A helical minibinder against a HIT family protein

The chemical problem at this site is to cover exposed leucines and aromatic rings on the target's helices while also satisfying the polar groups of neighbouring loops and strands. The target is a HIT family protein from Pseudomonadota, possibly one domain of it, and the binder has 63 residues.

Target sequence: MQIPLQFHVAETTGWLVNHRMKSALPGYLMISSKTDTTDLSDLSEKALGEFGPLLARTQKALKQDLNAQRVYIGRYGHSPGYPIHFHVIPIYDWVEELFWKDGRYRLLENFAEGRGETAADGVELTLFVWREFCERAVPPPVRGPSVSEVIALLREVMRFPAP

Starting binder: SSDEVNRKFDKAADLALKVEAIEQKMKKSGGDAEEDKKKFEEALEVFRDAYDELVKYMEENFN

Modelled complex:
């Protein structure tokens, strides 16, 4: 899978960090293996060793430099042709404000008995981001830096010196 | 697809609204009607099935 360079944020020997192309939510990142495999157990020791530190740096940048209140991390989608990939989703205060203003999402959370904890942490907020910022033709207005501004900022914060 | 996620979301949301309506009716009657309690439990079960389908769709198709 080829990700245009304009969406690249950072990389290591084994991983690429890019802004998700289908997301209007600034800072929605993907961390994808450069190895064409579907199982974590098939990754090299080097790639496995890189993952934890890379994930921690990514979460820190979203929380400290973009002021995300929470960062949801998930492995979704198992379609053929996709390497191992993780969604890294920043939840800003203004995103959560929009979520609570929408009574439908509030009702989903209220009546979903225990399912959120057994399915995925923050399922309703993840659904909100997915549906409202990734699947809609006209997403909610963004507050703060745009997607392109966030990419530029994160490149500065997360990039190692050029190889 | 966008159409599929919206269809599943709308179904779950509409069912959640029905659960809420029954809940509000029970609060006004003080919970005295056993028929309303049975309707609430049945509506809640139908909602949760639709909610599970929506979540499963996300987990399988959210690349």
């Amino acid at each position: 899978m080829q990700i245009p360079l304009q969406f690249h944020v950072a990389e290591t020997t084994g991983w690429l960090v890019n802004h998700r192309m289908k997301s209007a939510l600034p800072g929605y990142l993907m961390i994808s293996s450069k190895t064409d495999t579907t199982d974590l157990s098939d990754l090299s020791e080097k790639a496995l060793g890189e993952f934890g530190p890379l994930l921690a740096r990514t979460q820190k940048a979203l929380k400290q430099d973009l002021n995300a209140q929470r960062v949801y991390i998930g492995r979704y989608g198992h379609s053929p042709g996709y390497p191992i990939h993780f969604h890294v989703i920043p939840i800003y205060d203004w995103v959560e404000e929009l979520f609570w203003k929408d009574g439908r999402y509030r009702l989903l959370e209220n009546f979903a008995e225990g399912r959120g904890e057994t399915a995925a942490d923050g399922v309703e907020l993840t659904l909100f981001v997915w549906r409202e910022f990734c699947e809609r033709a006209v997403p909610p207005p963004v507050r703060g830096p745009s997607v392109s501004e966030v990419i530029a900022l994160l490149r500065e914060v997360m990039r190692f010196p050029a190889p | 697809s966008s159409d599929e996620v919206n269809r599943k979301f709308d179904k779950a949301a509409d069912l959640a609204l029905k659960v809420e309506a029954i809940e509000q009716k029970m609060k006004k009657s003080g919970g005295d009607a056993e028929e309303d309690k049975k309707k609430f439990e049945e509506a809640l079960e139908v909602f949760r099935d639709a909610y599970d389908e929506l979540v499963k769709y996300m987990e399988e198709n959210f690349n």

The binder lays two helices across target Leu107, Leu108, Phe111, Leu127 and Trp130, and its C-terminal tail reaches target Tyr76, Gly77 and His87. Each step makes one or two replacements in the parent, the best design so far. All structures and outcomes here come from computational prediction, with nothing measured in the lab.

The first step combines N6A and A16I, both in helix 1, and predicted binding is greatly reduced. In the parent, Asn6 hydrogen-bonds to target Arg131 and Ala16 rests against target Leu107. Alanine cannot make that bond and isoleucine needs more room, but the variant cannot be placed reliably on the target, so neither explanation can be checked.

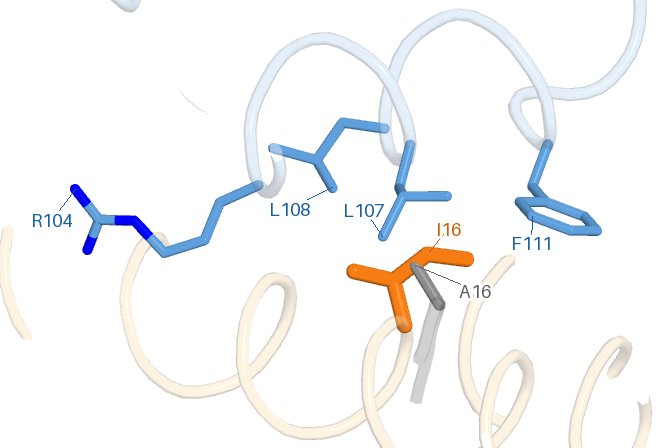
A16I near target Arg104, Leu107, Leu108 and Phe111, with the old side chain gray, the new one orange and target residues blue. Throughout, dashed lines are the polar contacts of just the one model drawn; the text follows the consensus of the predictions, so the two can differ.

With F9Y and L17Y, also in helix 1, the predicted effect is negative. Tyr9 keeps the phenylalanine's contacts with target Arg104, Tyr105, Leu108 and Arg131, while Tyr17 stays on Leu107 and adds Arg104. Neither new hydroxyl finds a hydrogen bond on the target, and the distant tail loses some packing. Either replacement could be responsible.

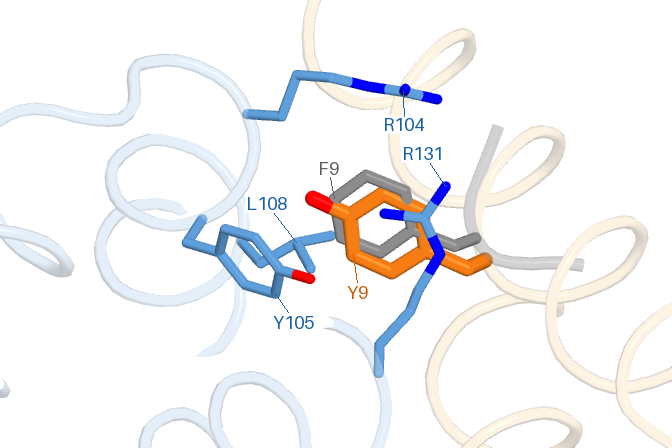
F9Y among target Arg104, Tyr105, Leu108 and Arg131.

A16L on its own is predicted to bind more weakly. Leucine reaches beyond target Leu107 to Leu108 and Phe111, but binder Phe9, Leu17 and Glu20 each lose a contact on that same helix. Position 16 probably has to be small for its neighbours to settle, which would also fit the earlier isoleucine result.

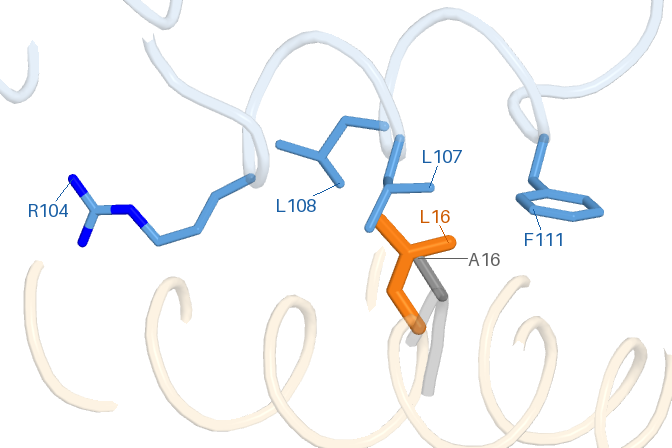
A16L beside target Arg104, Leu107, Leu108 and Phe111.

Next come V5L in helix 1 and F62W in the tail, and predicted binding is greatly improved. Valine touched only target Trp130, whereas the longer leucine also reaches Arg131 and Glu135. Trp62 keeps the backbone hydrogen bonds to target Gly77 and His87, gives up Arg20, and adds packing on Ile89 and Thr126 and a hydrogen bond to Tyr28. Both cover more surface, so the credit cannot be divided. The pair is carried forward as the new parent.

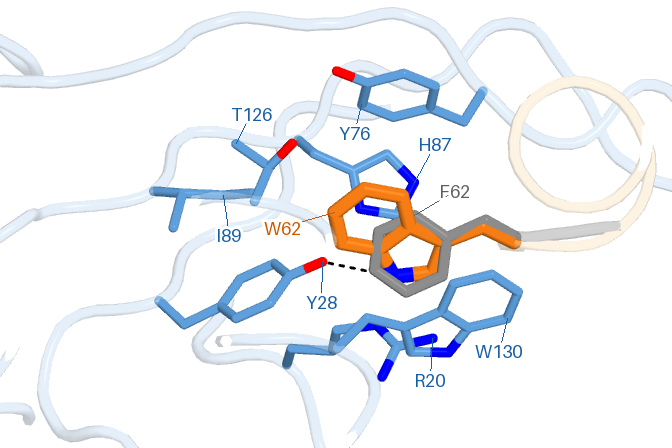
F62W among target Arg20, Tyr28, Tyr76, His87, Ile89, Thr126 and Trp130.

L5Y with N63Y comes out far behind in the prediction. Tyr5 hydrogen-bonds to the backbone of target Leu127 but leaves Glu135. At the C-terminus, Tyr63 packs on target Tyr82 and His85 but lacks the asparagine's hydrogen bond to Ser79. One or both rings may suit these positions less well than the smaller residues they replace.

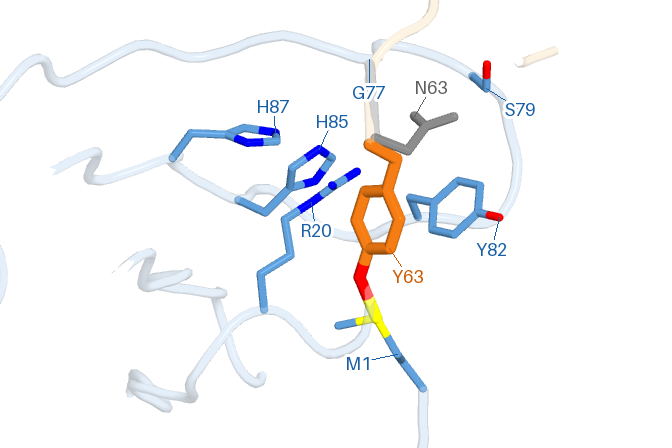
N63Y near target Arg20, Gly77, Ser79, Tyr82, His85 and His87.

For E20Y in helix 1 with F47N in helix 2, the predicted effect is strongly negative. Glu20 lay against target Leu107 and Phe111, whereas tyrosine finds no stable contact. Asn47 hydrogen-bonds to target Asn110 and still touches Phe111, but loses the ring's packing on Leu108 and Ala112. One polar bond is probably poor compensation for uncovering this hydrophobic patch.

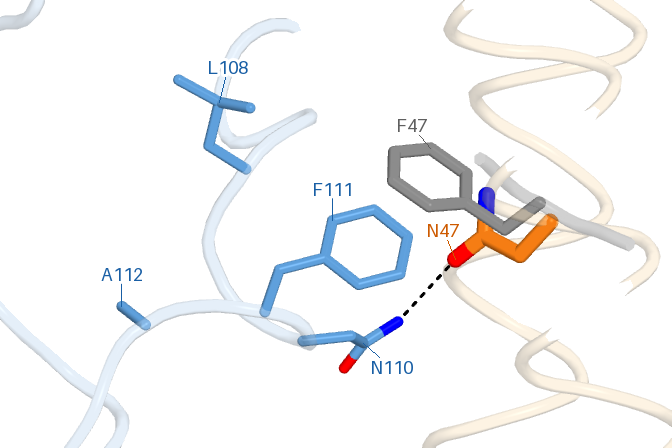
F47N beside target Leu108, Asn110, Phe111 and Ala112.

F47L alone reduces predicted binding. Leucine touches target Asn110 and Phe111 but not Leu108 or Ala112. Binder Tyr51 picks up Leu107 and Leu108, while Phe9, Ala16 and Leu17 lose contacts with those leucines. Hydrophobicity is apparently not enough here, and the ring may help seat both binder helices.

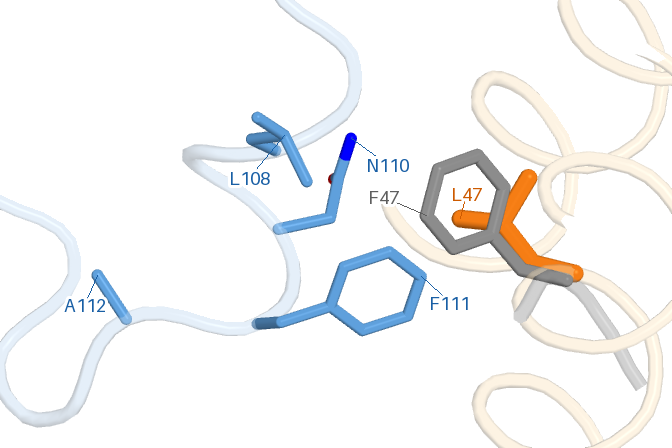
F47L beside target Leu108, Asn110, Phe111 and Ala112.

The same exchange in helix 1, F9L, is predicted to bind much more weakly. Phe9 spans target Arg104, Tyr105, Leu108, Leu127 and Arg131, and leucine retains only Tyr105 and Arg131. A new salt bridge from binder Asp10 to target Arg104 does not make up the loss. A broad, flat ring seems necessary to bridge the two target helices.

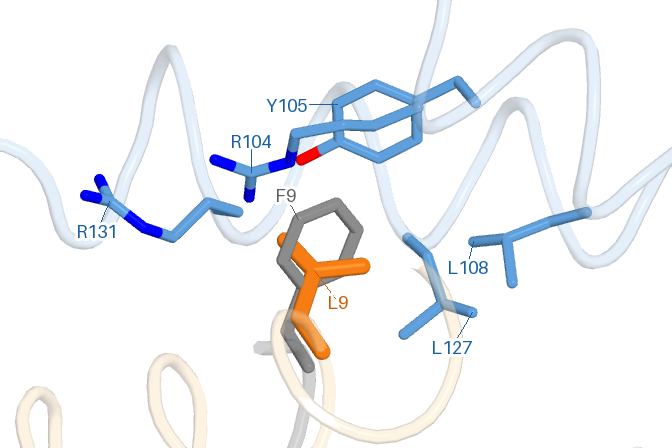
F9L among target Arg104, Tyr105, Leu108, Leu127 and Arg131.

Pairing E23R in helix 1 with L44F in helix 2 puts the design far behind in the prediction. Both original residues lie against target Phe111. Phe44 stays there, but Arg23 has no lasting contact with the target. The charge reversal or the added bulk could be the cause.

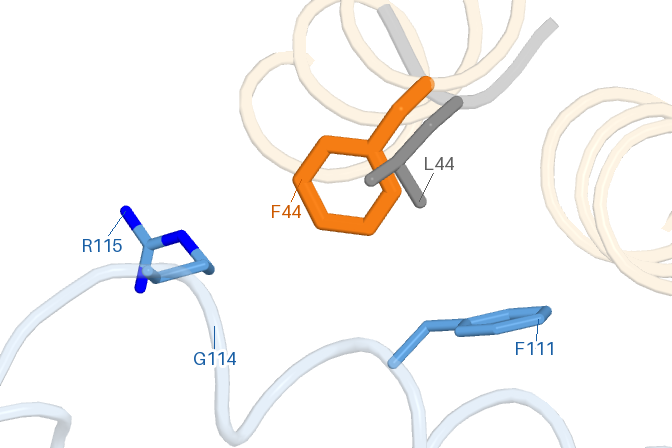
L44F near target Phe111, Gly114 and Arg115.

L17M in helix 1 and M58I in helix 2 together reduce predicted binding sharply. Met17 still touches target Leu107, and Ile58 still touches Leu127 and Trp130. Binder Leu54 loses Leu127, while Asp52 gains a salt bridge to target Arg115. Branching at 58 might disturb local packing, but the contacts do little to explain so large an effect.

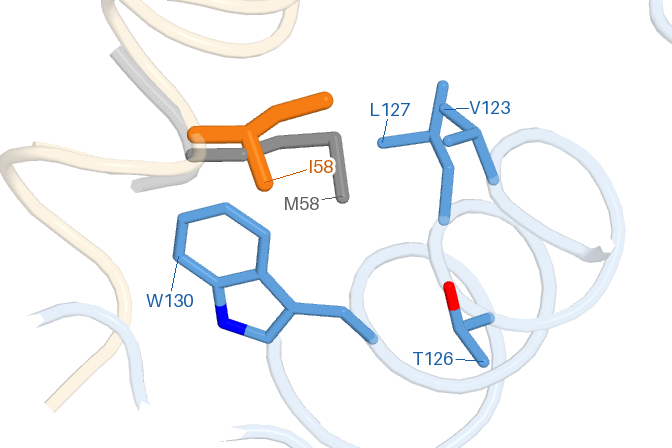
M58I beside target Val123, Thr126, Leu127 and Trp130.

With W62M in the tail, predicted binding is improved. Methionine gives up target Tyr28 and Ile89 but keeps Tyr76, His87, Thr126, Trp130 and the backbone hydrogen bonds. Meanwhile binder Tyr51, Val55 and Glu59 gain packing on target Leu108, Val123 and Tyr76, respectively. A flexible side chain may let helix 2 sit better, and the tryptophan's bond to Tyr28 appears dispensable. This design, with Leu5 and Met62, becomes the parent.

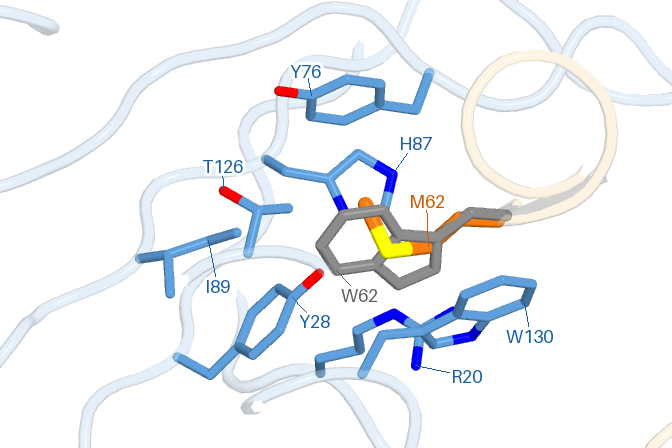
W62M among target Arg20, Tyr28, Tyr76, His87, Ile89, Thr126 and Trp130.

M58F together with N63K has a large negative predicted effect. Phe58 meets target Thr126, Leu127 and Trp130, just as methionine did. Lys63 loses the asparagine's hydrogen bonds to target Ser79 and its packing on Gly77 and Tyr82, though its backbone gains a bond to His87. Binder Glu60 and Met62 also lose their backbone pairing with target His78 and Gly77. Disruption of the tail is a plausible cause, but either replacement could produce it.

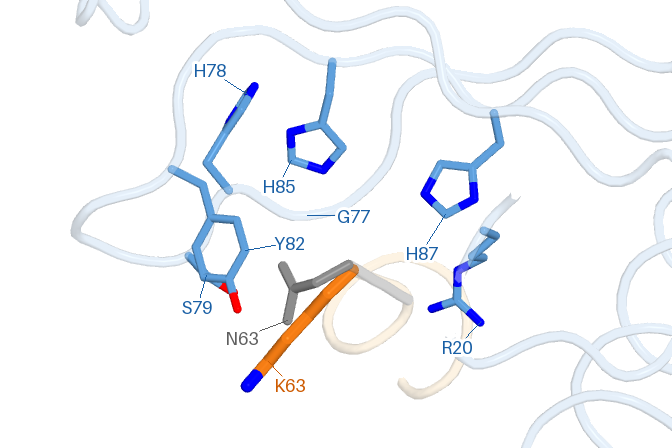
N63K near target Arg20, Gly77, His78, Ser79, Tyr82 and His87.

V55I in helix 2, combined with M62W, is predicted to bind more weakly. Although larger than valine, Ile55 only grazes target Val123. Trp62 recovers target Tyr28 and Ile89, but binder Glu59 loses Tyr76 and Asn63 loses a bond to the Ser79 backbone. Tryptophan already trailed methionine, so this says little about isoleucine.

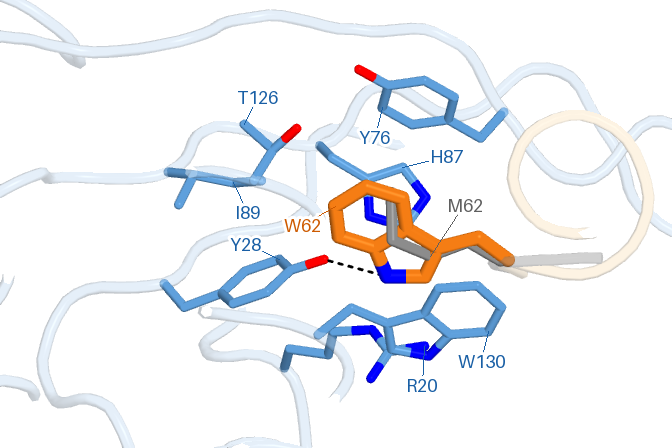
M62W, made with V55I, among target Tyr28, Tyr76, His87, Ile89, Thr126 and Trp130.

When M62W is paired with A13V in helix 1, predicted binding is essentially unchanged. Ala13 only brushed target Arg104 and Leu108, and valine packs against both. Trp62 makes its usual contacts, while binder Tyr51 and Val55 again lose target Leu108 and Val123. Valine may be offsetting the cost of tryptophan, but the parent is retained.

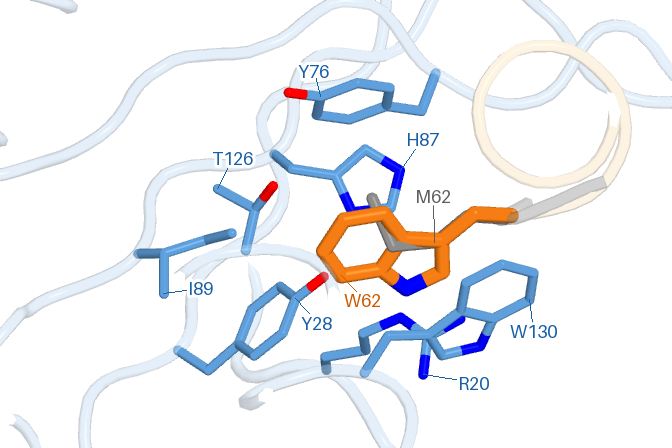
M62W, made with A13V, among target Tyr28, Tyr76, His87, Ile89, Thr126 and Trp130.

F47L with E60Q, both in helix 2, comes out behind in the prediction. This time Leu47 keeps target Leu108 and Phe111 and adds Leu107, yet binder Phe9, Ala16 and Leu17 lose the same contacts as with F47L alone. Gln60 also lacks the backbone hydrogen bond to target His78. The recurring losses support a role for Phe47 in seating helix 1, though E60Q may contribute.

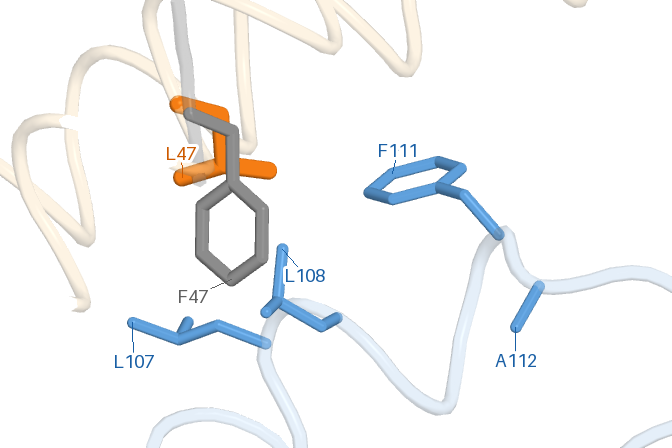
F47L beside target Leu107, Leu108, Phe111 and Ala112.

F40M in helix 2 leaves predicted binding about the same. The phenylalanine packed against target Phe111, which methionine scarcely reaches. Binder Asp52 gains a salt bridge to target Arg115, while Arg48 and Tyr51 lose some packing. The ring at 40 seems peripheral, and the parent stays.

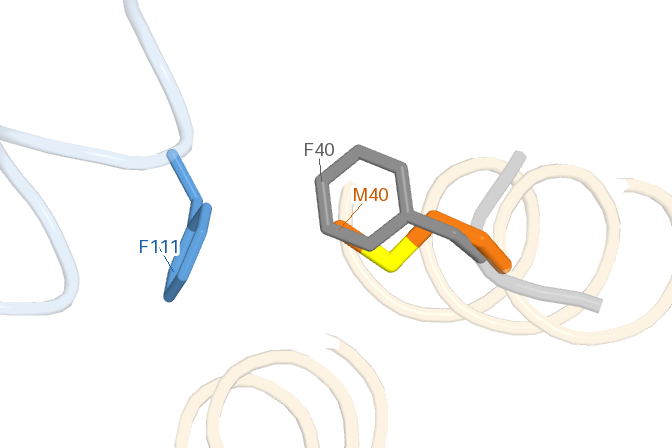
F40M beside target Phe111.

The best design overall carries V5L and F62M relative to the start. It is predicted to bind much more tightly, with a confidently modelled interface.

Final binder: SSDELNRKFDKAADLALKVEAIEQKMKKSGGDAEEDKKKFEEALEVFRDAYDELVKYMEENMN

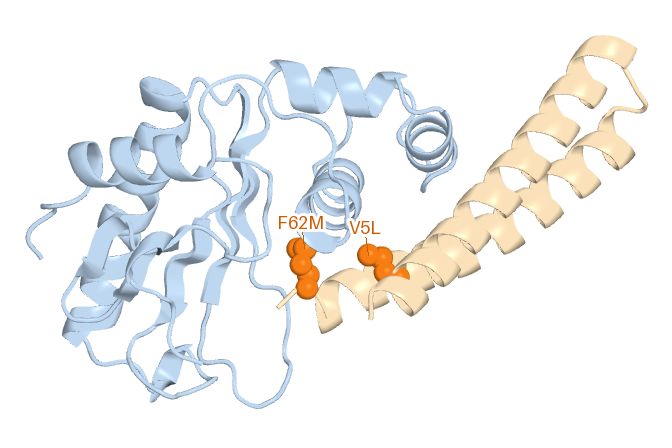
The final complex, with the target pale blue, the binder pale orange and the changed side chains at 5 and 62 as orange spheres.

The predictions favor a binder with phenylalanine at 9, among target Tyr105, Leu108 and Arg131, and at 47, against Leu108 and Phe111. Between these contacts, position 16 does best as a small alanine against target Leu107. In the tail they favor flexible methionine over tryptophan at 62, with its backbone bonded to target Gly77 and His87.

Support for other positions comes only from paired replacements. It points to leucine at 5 and methionine at 58 against target Trp130, asparagines at 6 and 63 bonding to target Arg131 and Ser79, and keeping Glu20, Glu23 and Leu44 around target Phe111. Valine at 13 may help, and position 40 tolerates methionine. The predictions argue against shrinking the rings at 9 and 47, enlarging 16, or adding contacts at one position that cost its neighbours their packing or backbone hydrogen bonds.